Mutating an antibody Fv against an archaeal DUF1844 protein

The target was a DUF1844 domain-containing protein from Archaea.

Target sequence: MEDILKDDHFKLLAFLITSARGCVDEPPLYGPLRLVDAASRLIEIMRKEGKVNEQIIKLQKMIKEKMDLVMYDEEMFIEFLDELSKELAKILKSE

Starting Fv, with VH and VL each numbered sequentially: VH: QVQLQQSGPRLVRPSQTLSLTCAISGDSSPPSRFAWSWIRQSPSRGLEWLGRTYAIARRSNDYAVSVKSRITVNPDTSRNQFTLQLNSVTPEDTALYYCARIDLFQPEDPIEYWGQGTLVTVSS VL: QSALTQPASVSGSPGQSITISCTGTSSDILRRSPVTWYQQHPDKAPKVLLYYDDVRASGVSSRFSGSKSGNTASLTISGLQAEDQADYHCSSKLNRKISVFGGGTKLTVL

Co-folded model of the target and the binder:
Amino acid sequence: MEDILKDDHFKLLAFLITSARGCVDEPPLYGPLRLVDAASRLIEIMRKEGKVNEQIIKLQKMIKEKMDLVMYDEEMFIEFLDELSKELAKILKSE
Amino acid sequence: QVQLQQSGPRLVRPSQTLSLTCAISGDSSPPSRFAWSWIRQSPSRGLEWLGRTYAIARRSNDYAVSVKSRITVNPDTSRNQFTLQLNSVTPEDTALYYCARIDLFQPEDPIEYWGQGTLVTVSS
Amino acid sequence: QSALTQPASVSGSPGQSITISCTGTSSDILRRSPVTWYQQHPDKAPKVLLYYDDVRASGVSSRFSGSKSGNTASLTISGLQAEDQADYHCSSKLNRKISVFGGGTKLTVL
């Protein structure tokens, strides 16, 4: 029972639930911020399980480098979200 | 260990601005994980929440109705600090002032840490 | 003027149980928002005891329990001990954004 509380999937589950409730009252851009943070945490779990490729690792790198823009320049943070979305679109179209 | 260290004047004259600073040490977490509040305490009014701020480029603050026309709370993430400014003070603003940090990654936004308290007297 | 009302004082003897109430005054604040309870010893900052009405904070003894019915919340302390002598504050939020505190209750342990 307590070993589940230490599991990385449970920790991500807890983060998602807490973030969903928190975003109701937090600044609006913290919603996207929590979602990209969760995406990075998910990619880290996928990496430990060997379920990533170079394109997915690039997504995580982009998030880690730019998610903090929300604190300094909201317009650049929104541009980062657009860049991230474009990169995902490229991954989905490969094949 | 996380510590919130308060600084600022202990005596302020009526009509002036009360300014307090809260410095955070012992934590390398990203500032966007937290919110920050000021709370004051007096014998006549007990504990009184004053306001809350976040680490965001454009401020999105909530303030208590009783002070909202006079208060500003600002983060200074580059210095790992946040501040309170309360304008046009009167003797009724005499109180013990606390800064506090809220962990947004915990359920129900619990207040993790409180500063040591700064007793501010507003008097001629 | 607070949206939450607490008794000014309560007392009890070691080993007994006591209950401290917190009631919304002219609003439905506690019907709509959870209560948080703080303990404050002299010359110290408040420390959270319970949040979400009845969830104990880390390291808080099971002697502390909470309940809420309608617009009234209660903190119950069982097996009173000398160190429980302190001020107790309830808190909640108006419209999920504006925190408010009750007036506080001084607990005396005889």

All structures and binding outcomes described here came from prediction, and none was measured.

1. The first round made VH Ser32→Gly in CDR-H1, where serine had formed a backbone hydrogen bond to target Arg34. Introducing the mutation increased the binder's predicted affinity. Glycine kept that bond, and VH Pro31 gained contact with target Met67 and Asp68, while VH Ala55 and Leu104 lost their packing against target Met71 and Glu26, respectively. Glycine may have let the loop settle differently. This design became the baseline.

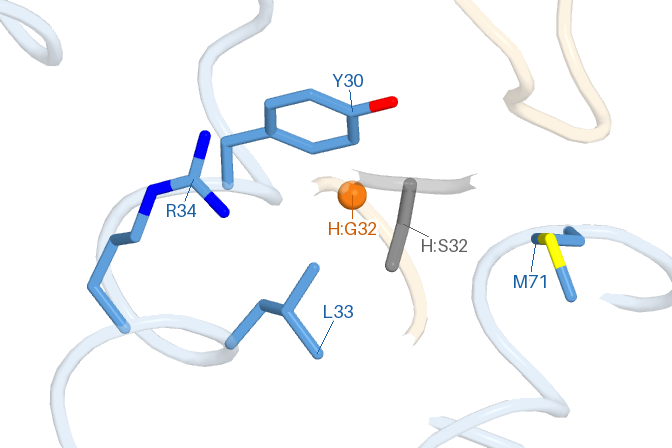
VH Ser32→Gly, with the old residue in gray, the new one in orange, and target Tyr30, Leu33, Arg34 and Met71 in blue. Here and below, any dashes link polar atoms that lie close in one sampled model; the text follows the consensus of the predictions, so the two can differ.

2. VH Ala55→Pro changed a CDR-H2 residue that had a backbone hydrogen bond to target Tyr30. Following the mutation, the complex was predicted to be about equally stable. The bond survived, and VL Arg96 picked up packing against target Asp25. The loop apparently accommodated the rigid ring without profiting from it, and the baseline kept alanine.

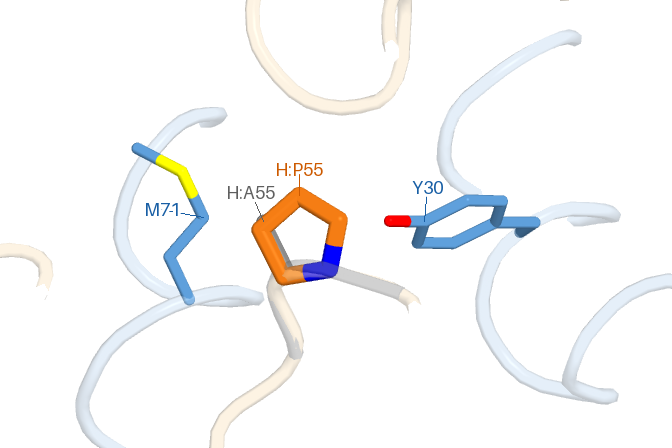
VH Ala55→Pro beside target Tyr30 and Met71.

3. VH Gly32→Trp replaced the glycine, whose only contact had been its backbone bond to target Arg34. Modeling suggested that the binder gained affinity. Tryptophan made its backbone bond to target Tyr30 instead and lay against Leu33, Met67, Val70 and Met71. VH Leu104 gained a backbone bond to target Arg34, while VH Pro31 gave up its recent contacts. The broad indole ring probably helped by covering a hydrophobic patch on the target's helices that glycine could not fill. The mutation was carried forward.

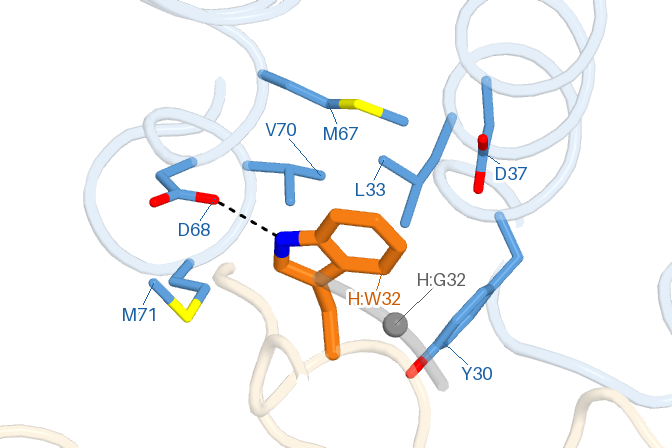
VH Gly32→Trp among target Tyr30, Leu33, Met67, Val70 and Met71.

4. VH Ile56→Leu altered a CDR-H2 side chain that had rested on target Pro27, Tyr30 and Val70. Against the baseline, the computed outcome was essentially flat for binding. Leucine reached the same residues, although VH Phe105 lost its packing on target Arg34. Either hydrophobic isomer seemed to suit this surface, and isoleucine stayed.

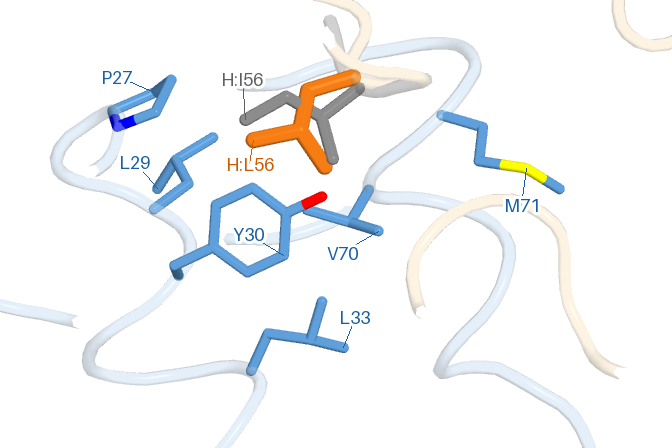
VH Ile56→Leu near target Pro27, Tyr30 and Val70.

5. This round combined VH Arg58→Asn, VH Pro107→Ile and VL Arg96→Thr. In CDR-H2, Arg58 had formed a salt bridge with target Glu74, and in CDR-H3, Pro107 had grazed target Thr18. In CDR-L3, Arg96 had paired with target Asp25 while lying near the similarly charged target Arg21. Introducing the set increased predicted affinity. VH Asn58 hydrogen-bonded to target Glu74, VH Ile107 packed against target Ala14, Phe15 and Thr18, and VL Thr96 met target Val24 and Asp25. Added hydrophobic burial and relief of repulsion may have outweighed the lost salt bridges, though no single mutation could be credited. All three entered the baseline.

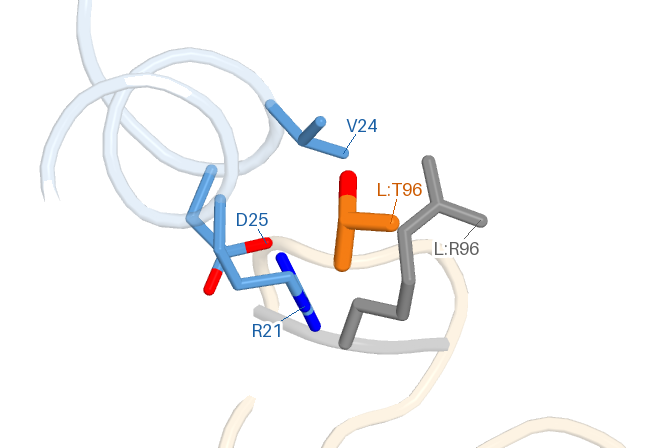
VL Arg96→Thr with target Arg21, Val24 and Asp25.

6. Next came VH Ile56→Glu, VH Ala57→His and VL Lys97→Asn. The isoleucine had contacted target Pro27, Tyr30 and Val70. The alanine had bonded backbone to backbone with target Val70 and lain along Tyr72, Asp73 and Glu74, and the lysine had hydrogen-bonded to the backbone of target Asp25. Following these mutations, the modeled complex was far less stable. The Fv adopted a different pose, with VH Glu56 salt-bridged to target Lys11 and neither other new residue in steady contact. A charge on a hydrophobic surface, or bulk beside a close backbone pairing, may have spoiled the original fit. The baseline stood.

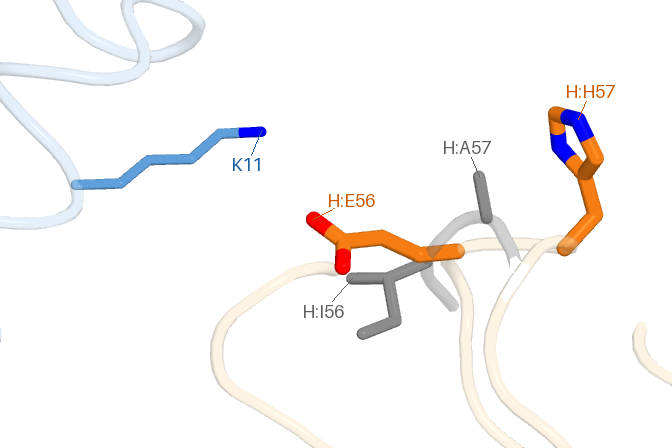
VH Ile56→Glu and Ala57→His with target Lys11, the old binder overlaid on the new pose.

7. VH Trp32→Ser was tried with VH Trp36→Met and VL Thr96→Arg. In the baseline, VH Trp32 had covered its hydrophobic patch and also hydrogen-bonded to target Asp68. VH Trp36 had made no steady target contact, and VL Thr96 had touched target Val24 and Asp25. Modeling suggested that the binder lost affinity. Serine retained only the backbone bond to target Tyr30 and packing on Met71, while arginine regained the salt bridge to target Asp25. Uncovering the patch was a plausible cause, though the other mutations could have contributed. None was kept.

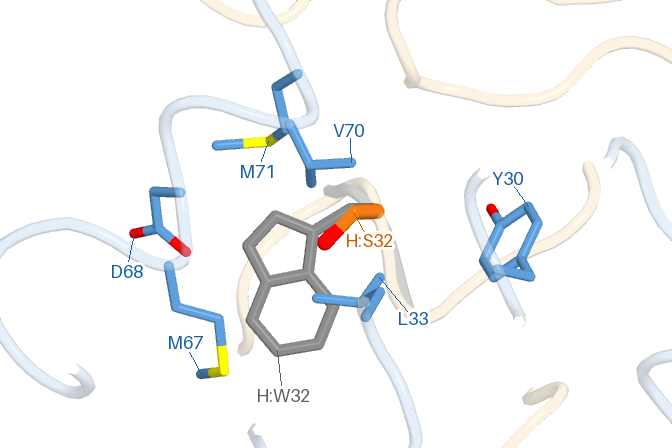
VH Trp32→Ser facing target Leu33, Met67, Asp68, Val70 and Met71.

8. VH Pro31→Asp changed a CDR-H1 residue that had leaned on target Met71. Compared with the baseline, the computed outcome was negative for binding. Aspartate hardly reached the methionine, and VL Thr96 lost its packing on target Asp25. A carboxylate was probably a poorer partner for methionine than the nonpolar proline ring, which may also have steadied the loop. Proline was retained.

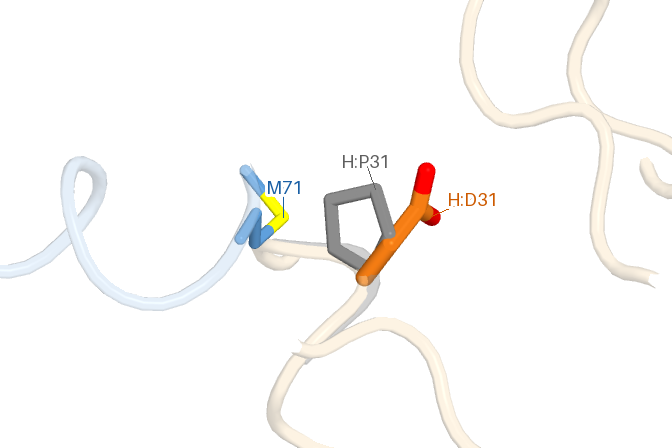
VH Pro31→Asp next to target Met71.

9. VH Pro31→Gly, Tyr54→Val and Leu104→Tyr touched each heavy-chain CDR. The proline had contacted target Met71, the tyrosine target Pro27 and Tyr30, and the leucine target Glu26 and Tyr30, with a backbone bond to Arg34. Introducing them greatly decreased predicted affinity. Glycine only brushed target Met71 and valine no longer reached Pro27, whereas VH Tyr104 preserved the leucine's contacts. Thinner packing at the two shortened residues may have been responsible, but the effects could not be separated. The set was discarded.

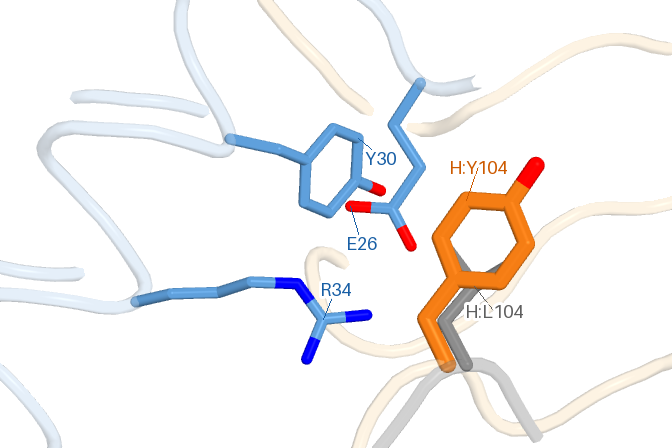
VH Leu104→Tyr with target Glu26, Tyr30 and Arg34.

10. VL Thr96→Leu replaced the threonine lying against target Val24 and Asp25. Following the mutation, the complex was expected to be about as stable as before. Leucine made only glancing contact with target Arg21, Val24 and Asp25, which suggested that close packing here contributed little. The baseline kept threonine.

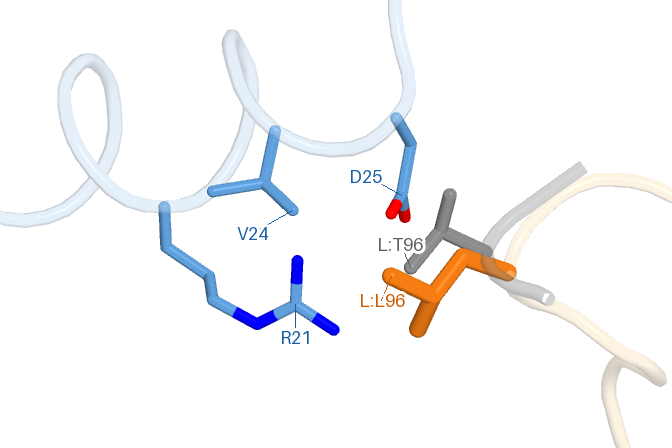
VL Thr96→Leu near target Arg21, Val24 and Asp25.

11. VH Trp32→Ser, Asn58→Arg and Ile107→Pro restored three starting residues. The tryptophan had covered the patch around target Leu33 and Met67, the asparagine had bonded to target Glu74, and the isoleucine had met target Ala14, Phe15 and Thr18. Modeling suggested that the binder lost a great deal of affinity. Serine left most of the patch bare, arginine found no steady partner, and proline scarcely reached target Thr18. New hydrogen bonds from VH Tyr54 and Ala55 apparently could not make up for losses that included two hydrophobic sites. The baseline was unchanged.

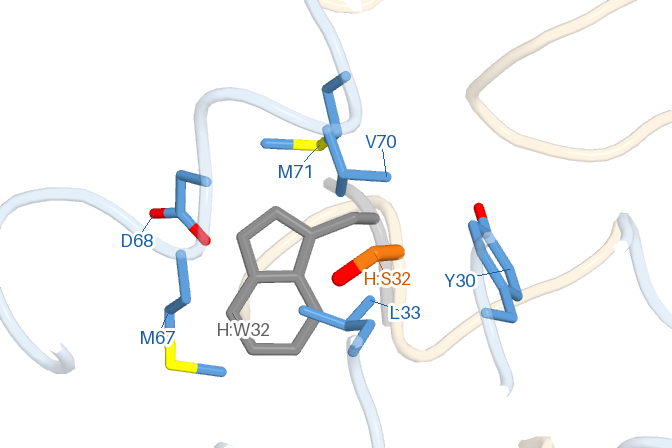
VH Trp32→Ser with target Tyr30, Leu33, Met67, Val70 and Met71.

12. VL Lys93→Val changed a CDR-L3 lysine that had formed a salt bridge with target Asp25. Relative to the baseline, computed binding was about level. Valine made no lasting target contact. The bridge may have been worth little because charged groups must shed water to pair, offsetting their attraction. Lysine remained.

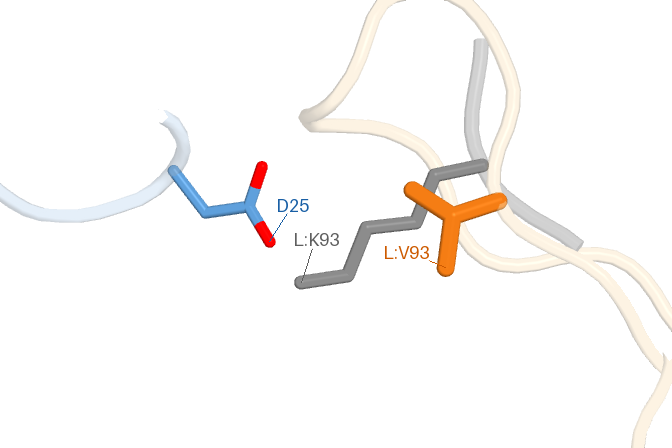
VL Lys93→Val beside target Asp25.

13. This round joined VH Pro31→Phe, Trp32→Leu and Leu104→Met. The proline had rested on target Met71, the tryptophan had spanned the patch while bonding to target Tyr30 and Asp68, and the leucine had engaged target Glu26, Tyr30 and Arg34. Introducing the mutations sharply decreased predicted affinity. VH Phe31 merely grazed the methionine. VH Leu32 held target Leu33, Val70 and Met71 but lost Met67 and both hydrogen bonds, while VH Met104 matched its predecessor's contacts. Hydrophobicity alone may not have sufficed in CDR-H1 without a matching shape, although no mutation was isolated. All were dropped.

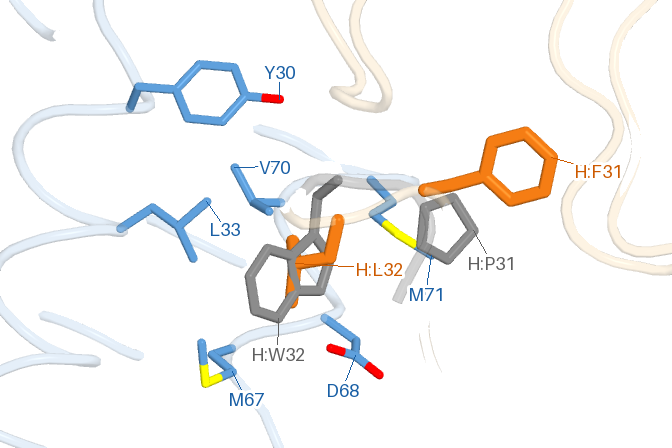
VH Trp32→Leu and Pro31→Phe among target Leu33, Met67, Asp68, Val70 and Met71.

14. VH Phe105→Asn replaced a CDR-H3 ring that had packed against target Phe15, Tyr30, Leu33, Arg34 and Asp37. Following the mutation, the modeled complex was less stable. Asparagine touched only target Phe15, and VH Ile107 lost its hold on target Ala14 and Phe15. The ring probably both filled a space against the helices and supported its neighbor, which a small polar amide could not do. Phenylalanine stayed.

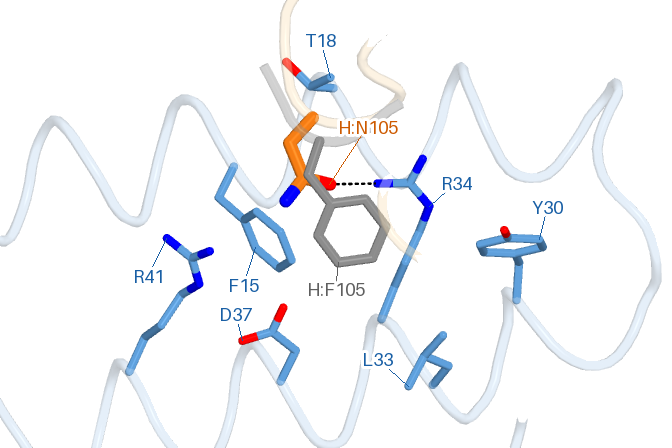
VH Phe105→Asn with target Phe15, Tyr30, Leu33, Arg34 and Asp37.

15. VH Leu104→Val and Phe105→Gln were combined with VL Thr96→Leu. The VH pair had together contacted target Phe15, Glu26, Tyr30, Leu33, Arg34 and Asp37, and the threonine target Val24 and Asp25. Against the baseline, the computed outcome was strongly negative for binding. Valine lost the backbone bond to target Arg34, glutamine kept only target Phe15 and Arg34, and VL Leu96 again made faint contact. Because the VL mutation had been neutral alone, the CDR-H3 pair was the likelier cause. Nothing was carried forward.

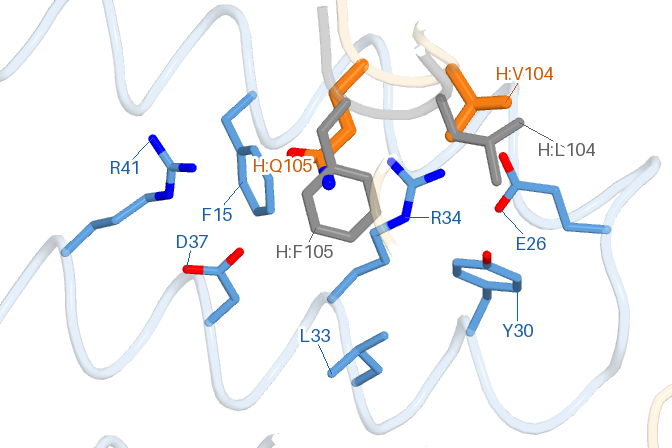
VH Phe105→Gln and Leu104→Val near target Phe15, Glu26, Tyr30 and Arg34.

16. VH Tyr54→Thr, Ile56→Val and Phe105→Tyr came together. Both CDR-H2 residues had lain on target Pro27 and Tyr30, the isoleucine also on Val70, and the phenylalanine had reached from target Phe15 to Asp37. Introducing the set greatly lowered predicted affinity. The smaller CDR-H2 residues kept their partners. VH Tyr105 hydrogen-bonded to target Asp37 but left Tyr30 and Leu33, and VH Ile107 lost target Ala14 and Phe15. The hydroxyl may have displaced the ring, though looser CDR-H2 packing could also have mattered. The baseline held.

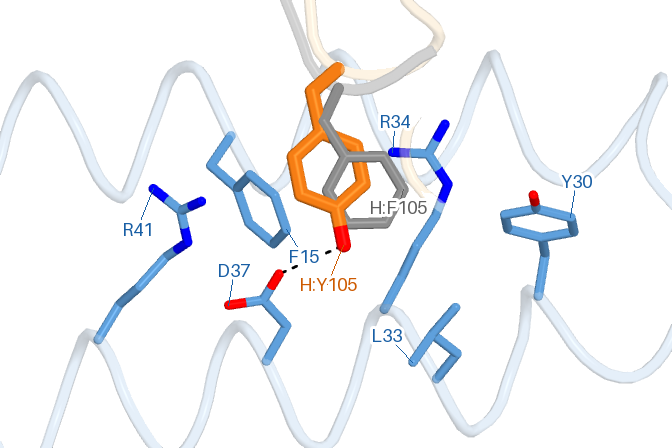
VH Phe105→Tyr among target Phe15, Tyr30, Leu33, Arg34 and Asp37.

17. VH Ile56→Val was paired with VH Leu104→Asn and VL Thr96→Arg. The isoleucine had touched target Pro27, Tyr30 and Val70, the leucine target Glu26, Tyr30 and Arg34, and the threonine target Val24 and Asp25. Modeling suggested a large loss of affinity. Valine kept the same partners, but asparagine retained only the backbone bond to target Arg34. VL Arg96 formed a salt bridge with target Asp25 as VL Lys93 lost its own. The missing leucine packing offered one explanation, untested in isolation. The mutations were set aside.

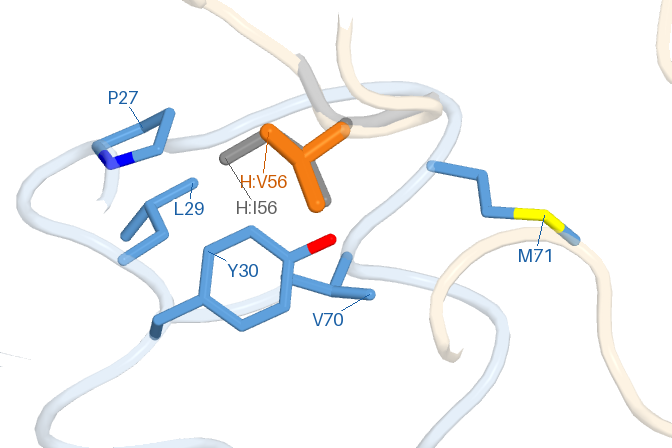
VH Ile56→Val beside target Pro27, Tyr30 and Val70.

18. VH Ala55→Met enlarged a residue that by then only skimmed target Tyr30 and Met71. Following the mutation, the complex was predicted to be less stable. Methionine made no firmer contact, and VH Phe105 lost its packing on target Tyr30 and Leu33, although VL Thr96 gained a hydrogen bond to target Asp25. The methionine's own contacts did not explain the result, but its bulk may have shifted nearby loops. Alanine was kept.

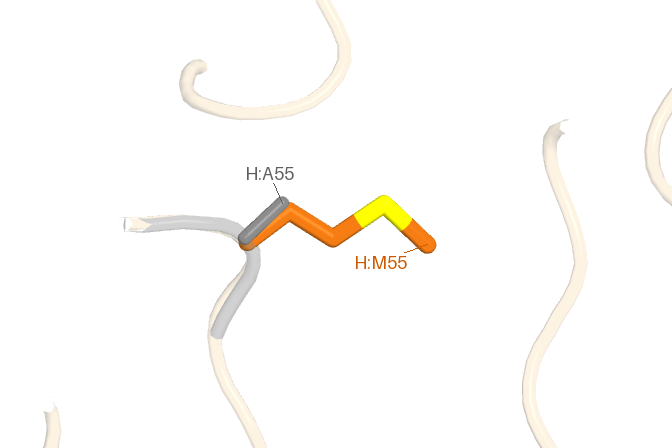
VH Ala55→Met, with no target residue close enough to be drawn.

The best design was the baseline established in round 5, carrying VH Ser32→Trp, Arg58→Asn and Pro107→Ile together with VL Arg96→Thr. It was predicted to bind far better than the starting Fv, and its interface was modeled with confidence.

Final sequence: VH: QVQLQQSGPRLVRPSQTLSLTCAISGDSSPPWRFAWSWIRQSPSRGLEWLGRTYAIANRSNDYAVSVKSRITVNPDTSRNQFTLQLNSVTPEDTALYYCARIDLFQIEDPIEYWGQGTLVTVSS VL: QSALTQPASVSGSPGQSITISCTGTSSDILRRSPVTWYQQHPDKAPKVLLYYDDVRASGVSSRFSGSKSGNTASLTISGLQAEDQADYHCSSKLNTKISVFGGGTKLTVL

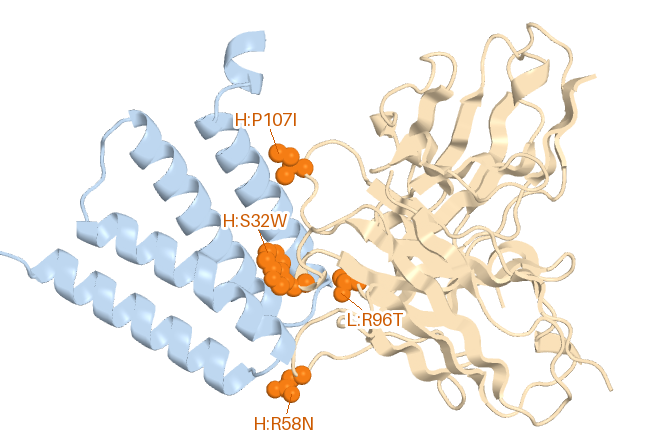
The final complex, with the target in pale blue, the binder in pale orange and the side chains that differ from the start as orange spheres.

The predictions favored a binder that covered this target's nonpolar surfaces with well-fitted VH side chains. The clearest preferences were tryptophan at VH 32, over target Leu33, Met67, Val70 and Met71, and phenylalanine at VH 105, against target Phe15, Tyr30, Leu33, Arg34 and Asp37. Around them, the models favored proline at VH 31, a compact residue at VH 55, and isoleucine or leucine at VH 56. Support for VH Tyr54, Ala57, Asn58, Leu104 and Ile107 came only from combined mutations, but it pointed toward keeping the packing on target Pro27, Tyr30 and Phe15 and the hydrogen bonds to target Val70 and Glu74.

VL appeared more tolerant, accepting threonine or leucine at 96 and doing without the salt bridge at 93. Predicted affinity fell in designs that shrank the aromatic anchors, added bulk at VH 55, or put polar or charged side chains at VH 31, 56, 104 or 105, even when a new salt bridge or hydrogen bond formed in exchange.